Designing a minibinder against a Sphingomonas protein

The surface this binder covers is mostly helical. Small alanine, serine and threonine side chains make up much of it, alongside histidines, acidic residues and a loop carrying a tryptophan and an arginine. It belongs to our target, a ketopantoate reductase C-terminal domain-containing protein from Sphingomonas.

Target sequence: MTSDDTITARAEMSARIATIDWRAGPTRLGPDIDRIRALAEHHHLPGAVAAAHQLRTAVARGERGVPVHRLLALLHEAVTGEYPGSPTEQDARSSVAA

The binder has 80 residues and lays two helices across this surface.

Starting binder sequence: SPNERRSRRLKQRALKILRNTLKQLKKAIKAYKRKIAAAGGKQSEAAAQEDQGDLDFLKMFKSLIKGIIASTKADDLKAD

Co-folded model of the target and the binder:
């Protein structure tokens, strides 16, 4: 279960990003962002991890509107940047990251 | 091979997730348009701008999801 599992995970992360309720306060948004970060960490997407952290920080500071939209777009690009839909045969043995 | 069949199944699962997301985005856009129309300009100028910004962002994300779906379908055809 390697790069093929990542395809589904990226779709899930994209879905979560696209449907996040940014009008909710940090108490609700935080867990949603943390879930996306955990998925990105599990699938070795350090760019997405960094983008999720930036978004988490901005939300925790009470930022809204354009700054949050920009960070959401950045996070979405980070999770889809390795989502070409092309060959999935990276036979990199998955490290046991458990 | 088993790995190729698993890969296709995972891609189809991803497409299902994305199509469902697109459906939810379309519903959210309609709901937001209805919210803005129901307010009828009774909101403050700042609140109205925020609502329009949210609507514009939802529309942008709808386009992104549609693009990802199209790209995933094209890549799946090439993989075959």
């Amino acid at each position: 279960m390697t790069s093929d599992d990542t395809i589904t995970a990226r779709a899930e992360m994209s879905a979560r990003i696209a449907t996040i309720d940014w009008r909710a306060g940090p108490t609700r948004l935080g867990p949603d962002i943390d879930r996306i970060r955990a998925l990105a960490e599990h699938h070795h997407l350090p760019g997405a991890v960094a983008a999720a952290h930036q978004l988490r920080t901005a939300v925790a500071r009470g930022e809204r509107g354009v700054p949050v939209h920009r960070l959401l777009a950045l996070l979405h690009e980070a999770v889809t940047g390795e989502y070409p839909g092309s060959p999935t045969e990276q036979d990199a043995r998955s490290s046991v990251a458990a | 091979s088993p790995n190729e069949r698993r890969s296709r199944r995972l891609k189809q699962r991803a497409l299902k997730i994305l199509r469902n997301t697109l459906k939810q985005l379309k519903k959210a856009i309609k709901a937001y348009k209805r919210k803005i129309a129901a307010a009828g300009g009774k909101q403050s100028e700042a609140a109205a701008q925020e609502d329009q910004g949210d609507l514009d962002f939802l529309k942008m994300f709808k386009s992104l999801i549609k693009g990802i779906i199209a790209s995933t379908k094209a890549d799946d055809l090439k993989a075959d």

All structures and outcomes here are computed rather than measured, so read every effect on binding as a prediction. Each candidate is made from the best design so far and compared with it. Mutations are always in the binder, and target residues are labelled as such.

We begin with I68->D, in the second helix, where the isoleucine rests against target T80 and Y83. In this binder, the mutation is predicted to boost binding greatly. The aspartate hydrogen bonds to target S14 and H76, and binder I65 gains a contact with that serine. A carboxylate probably suits this spot because both polar partners are within reach. D68 is carried forward.

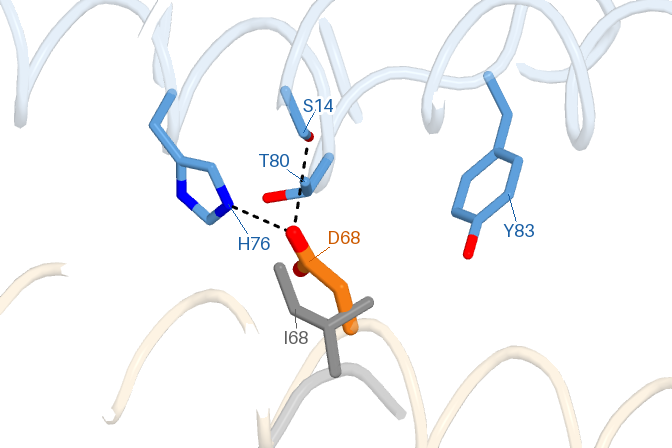
I68->D, with the old side chain in gray, the new one in orange, and target S14, H76, T80 and Y83 in blue. Only one of the repeated predictions is pictured each time, with dashes for its possible hydrogen bonds; some don't hold up in repeat predictions, and the text doesn't count them.

L25->Y/F61->V changes two residues that meet target A18, with the phenylalanine also reaching target I17 and H76. With this pair, the binder is expected to bind far less tightly. No reliable bound arrangement emerges. Tyrosine may crowd the interface, or valine may leave a hollow, but we cannot separate the two.

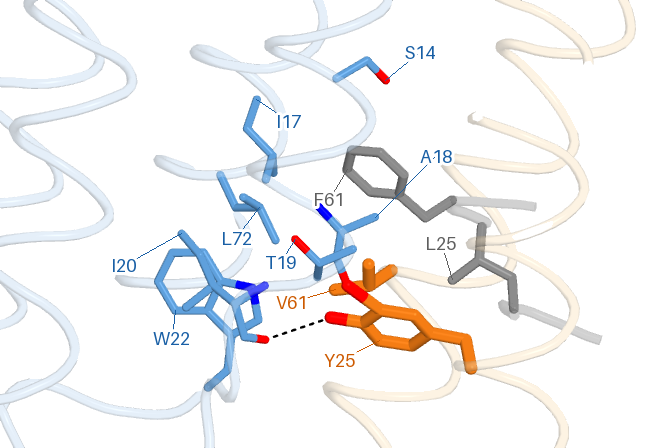
L25->Y/F61->V near target I17, A18 and W22.

In Y32->Q/D75->I, the original tyrosine leans on target R23 and hydrogen bonds to it, while the aspartate, in a loop, only grazes target I7. If the binder is given both mutations, it is predicted to bind the target better. Glutamine keeps the hydrogen bond, and the new isoleucine settles against target I7, plausibly a better match for that nonpolar side chain than a charge. Either could be responsible, and both are kept.

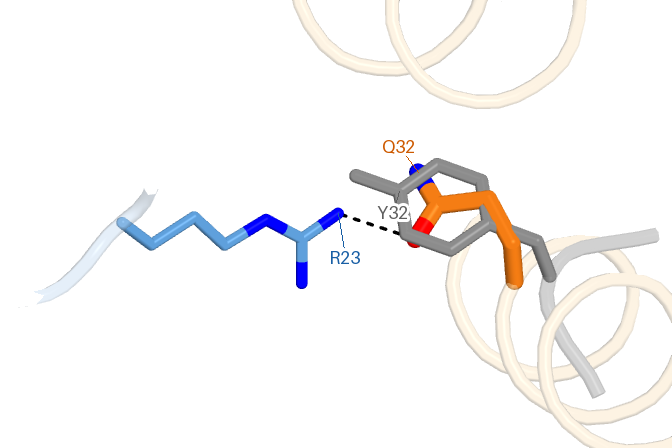
Y32->Q beside target R23.

Next is T21->D/S71->Q. The threonine, in the first helix, touches target A15, and the serine, in the second, has no consistent partner. The pair sharply reduces predicted binding, and the complex cannot be modelled with confidence. Burying a charge against alanine would cost aspartate its surrounding water with nothing in return, although the glutamine may contribute too.

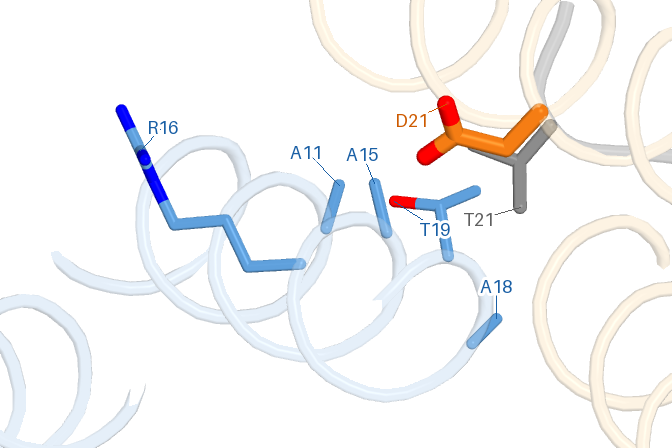
T21->D, overlaid on the earlier design's pose, near target A11, A15 and A18.

I17->K/D68->W replaces the binder isoleucine lying over target A11 and the aspartate bonded to target S14 and H76. With these mutations, the binder is expected to hold much less tightly. Its placement is uncertain, so we can only infer a cause: tryptophan cannot reproduce the aspartate's hydrogen bonds, and lysine brings charge to a nonpolar contact.

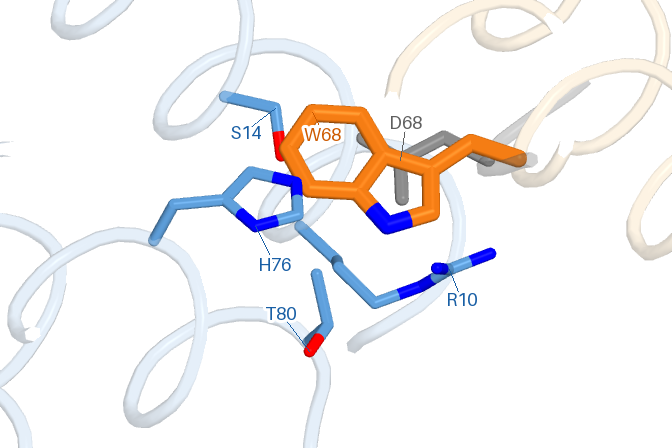
D68->W, overlaid on the earlier design's pose, with target R10, S14, H76 and T80.

Now consider L10->Y/D68->N. The leucine, in the first helix, contacts target D4 and has a backbone hydrogen bond with target T8, while the aspartate bridges target S14 and H76. Given this pair, the binder is predicted to bind worse. Tyrosine keeps the leucine's contacts and adds target D5. Asparagine bonds only to target S14, and binder Q32 loses its bond to target R23. Losing the histidine partner is a plausible cause, though it is not tested alone.

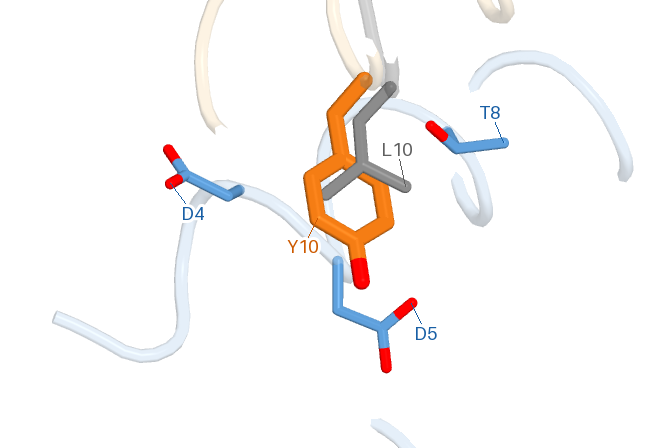
L10->Y with target D4, D5 and T8.

L10->N/K11->I changes the same leucine, beside target D4 and T8, and a lysine that just brushes target I7. In this binder, the mutations do not appreciably alter predicted binding. Asparagine retains the old contacts and adds a hydrogen bond to the backbone of target D4, while isoleucine meets target I7. Extra contacts need not bring a net gain, and neither mutation is kept.

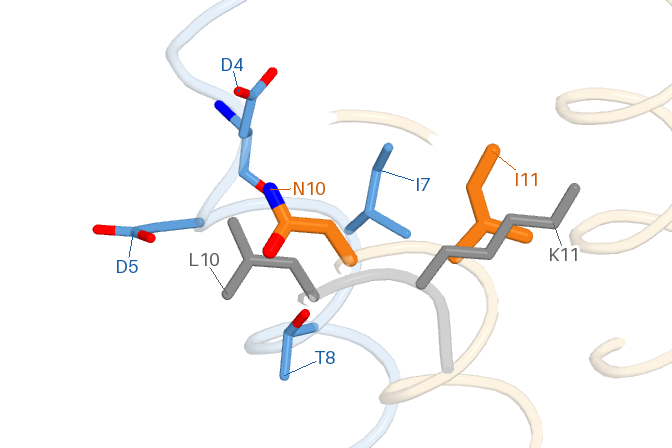
L10->N/K11->I with target D4, I7 and T8.

D54->I/I65->V alters the second helix, where the aspartate lies against target W22 and forms a salt bridge with target R23, and the isoleucine contacts target A18. With this pair, binding is expected to be far weaker. Binder I54 scarcely reaches target R23 and H69, and V65 only skims target S14 and A18. The lost charge pair and the looser packing could each be costly.

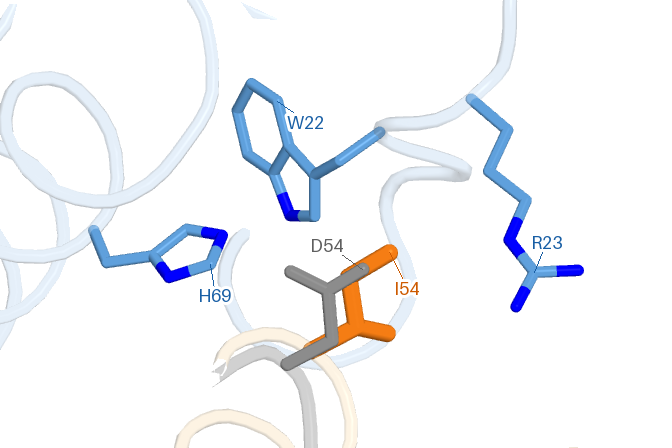
D54->I with target W22, R23 and H69.

L10->A/F61->L shrinks the leucine beside target D4 and T8 and the phenylalanine against target I17, A18 and H76. If the binder is given these mutations, it is predicted to bind better. Alanine preserves the contacts at position 10, L61 rests on target A18, and binder Q24 loses touch with target T19. These contacts do not explain the gain, though leucine may fit more comfortably than the rigid ring. Both mutations join the best design so far.

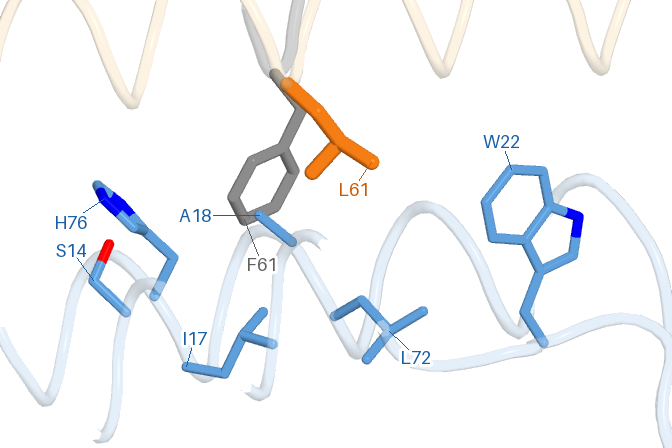
F61->L among target I17, A18, W22 and H76.

I65->Y replaces the isoleucine that sits against target S14 and A18. This mutation greatly reduces computed binding. Tyrosine keeps both contacts, hydrogen bonds to the backbone of target S14 and reaches target H76, but binder D68 no longer nestles against that histidine. The larger ring probably disturbs its neighbour's fit.

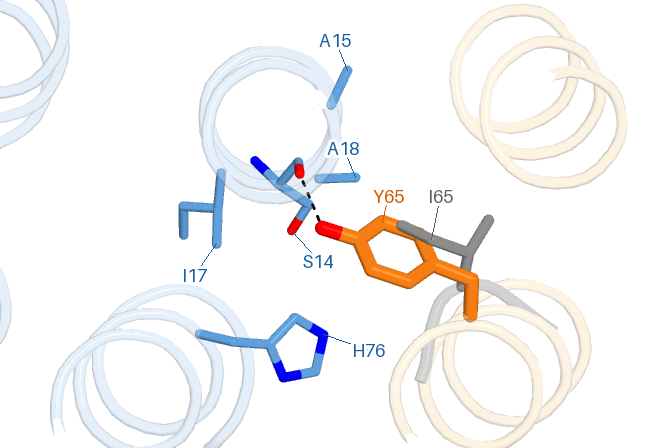
I65->Y with target S14, A18 and H76.

N3->S/R6->K lies at the start of the first helix, where asparagine grazes target D4 and arginine forms a salt bridge with it. With these mutations, the binder is expected to bind about as tightly. Both new residues make only marginal contact with target D4, suggesting that this peripheral salt bridge contributes little. Neither is carried forward.

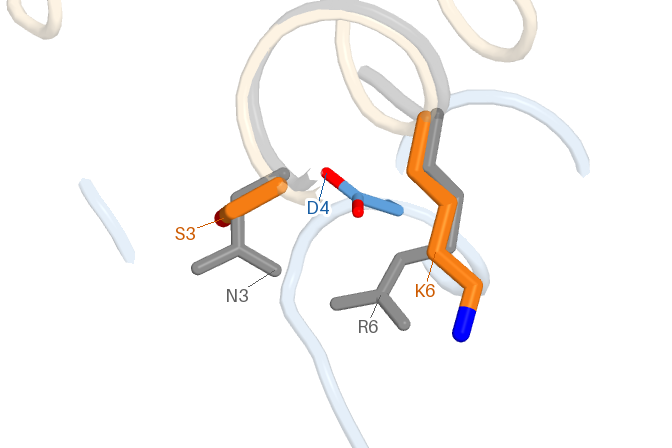
N3->S/R6->K beside target D4.

In R13->M/A14->L, the original arginine touches target T8 and the alanine faces target I7. Given this pair, the binder is predicted to bind far worse. There is no dependable model of the complex. Leucine may wedge apart helices that alanine lets approach closely, but losing the arginine could also matter.

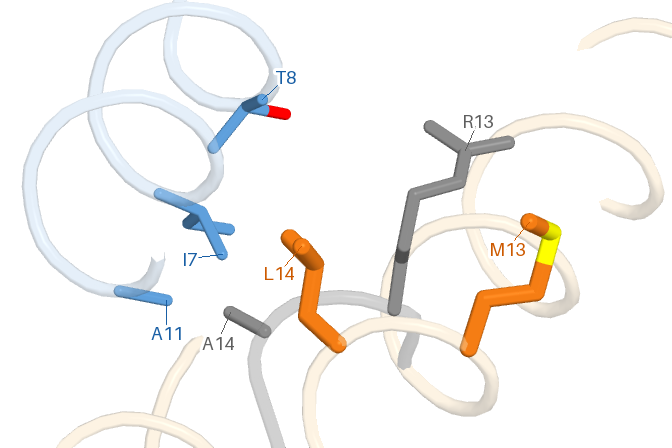
R13->M/A14->L with target I7, T8 and A11.

R6->V/I17->Y replaces the arginine paired with target D4 and the isoleucine over target A11. In this binder, the pair leaves predicted binding about the same. Valine meets target S3 and I7, and tyrosine covers target A11 and E12. Target D4 gains a backbone hydrogen bond with binder S7 and a salt bridge with binder K78, while binder A10 loses its bond to target T8 and binder D68 its packing against target H76. Gains and losses may cancel, and the best design so far stands.

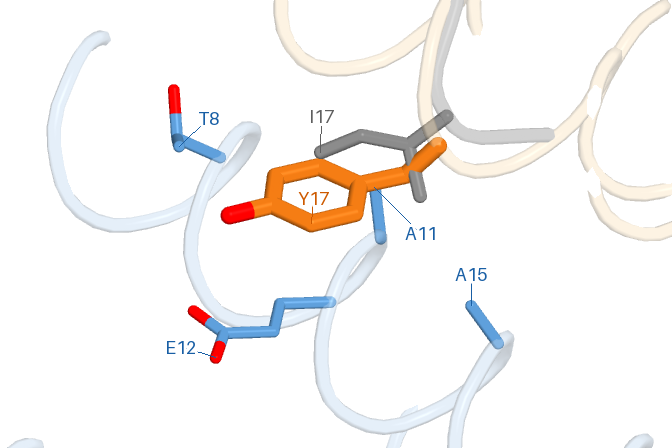
I17->Y with target T8, A11, E12 and A15.

L25->F/M60->H changes the leucine on target A18 and a second-helix methionine that hardly reaches target A73. With both, the binder is expected to bind much less tightly. The new residues make similar contacts, but binder I65 parts from target S14. Both candidates with a ring at position 25 fare badly, which suggests limited room, although each carries a second mutation.

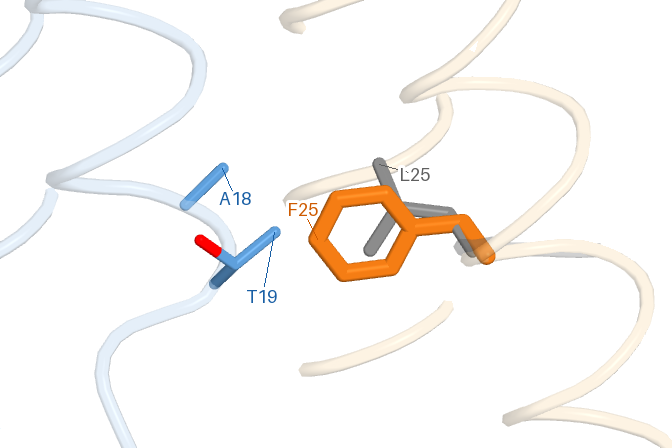
L25->F beside target A18 and T19.

L64->R replaces a second-helix leucine lying against target H76. If the binder is given this mutation, it is predicted to bind much as before. Arginine lies along target A73, H76 and E77, hydrogen bonding to the alanine's backbone and the histidine and forming a salt bridge with the glutamate. Binder D54 gains a bond to target H69, while binder D68 loses its packing against target H76. The cost of ordering and desolvating arginine may offset its new bonds, and leucine stays.

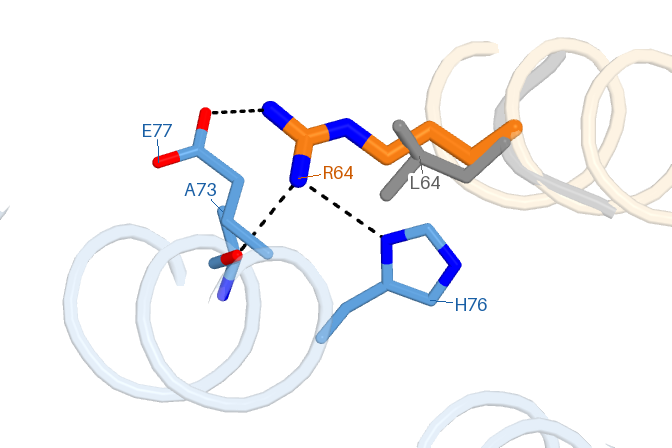
L64->R with target A73, H76 and E77.

S7->N/A10->L changes a serine hydrogen bonded to target D4 and the alanine beside target D4 and T8. The pair makes no clear difference to predicted binding and is not kept. Asparagine loses the serine's bond, leucine preserves the alanine's contacts, and binder R6 gains a salt bridge with target D5. Since leucine returns without apparent cost, F61->L may explain the earlier gain, though S7->N clouds the comparison.

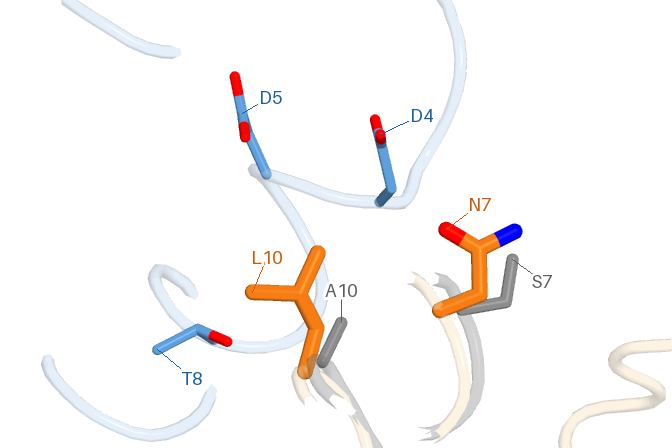
S7->N/A10->L with target D4, D5 and T8.

The best design overall carries L10->A/Y32->Q/F61->L/I68->D/D75->I and is predicted to bind far better than the start, with a confidently modelled interface.

Final binder sequence: SPNERRSRRAKQRALKILRNTLKQLKKAIKAQKRKIAAAGGKQSEAAAQEDQGDLDFLKMLKSLIKGDIASTKAIDLKAD

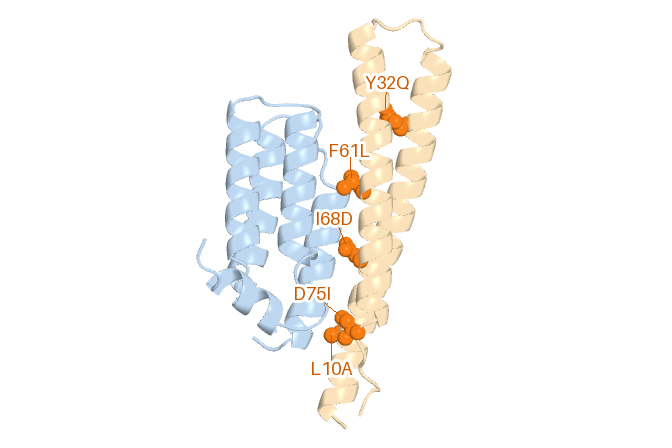
The final complex, with the target in pale blue, the binder in pale orange and side chains that differ from the start as orange spheres.

The predictions favor, most clearly, aspartate at binder position 68, bonding to both target S14 and H76. Around target A18 they favor medium aliphatic side chains: binder L25, L61 and I65. At the target's W22 and R23, the favored design uses D54 and Q32 for polar contacts and the unvaried F57 and L58 for packing. Along the first helix it keeps small, uncharged residues at 14 and 21 and a largely nonpolar one at 17, while binder I75 covers target I7.

Binder positions 3, 6, 7, 10, 11 and 64 tolerate change. The predictions argue against tyrosine at 65 and, less certainly because the mutations come in pairs, against rings at 25, bulk at 14, charge at 17 or 21, valine at 61 or 65, and replacing the aspartate at 54 or 68.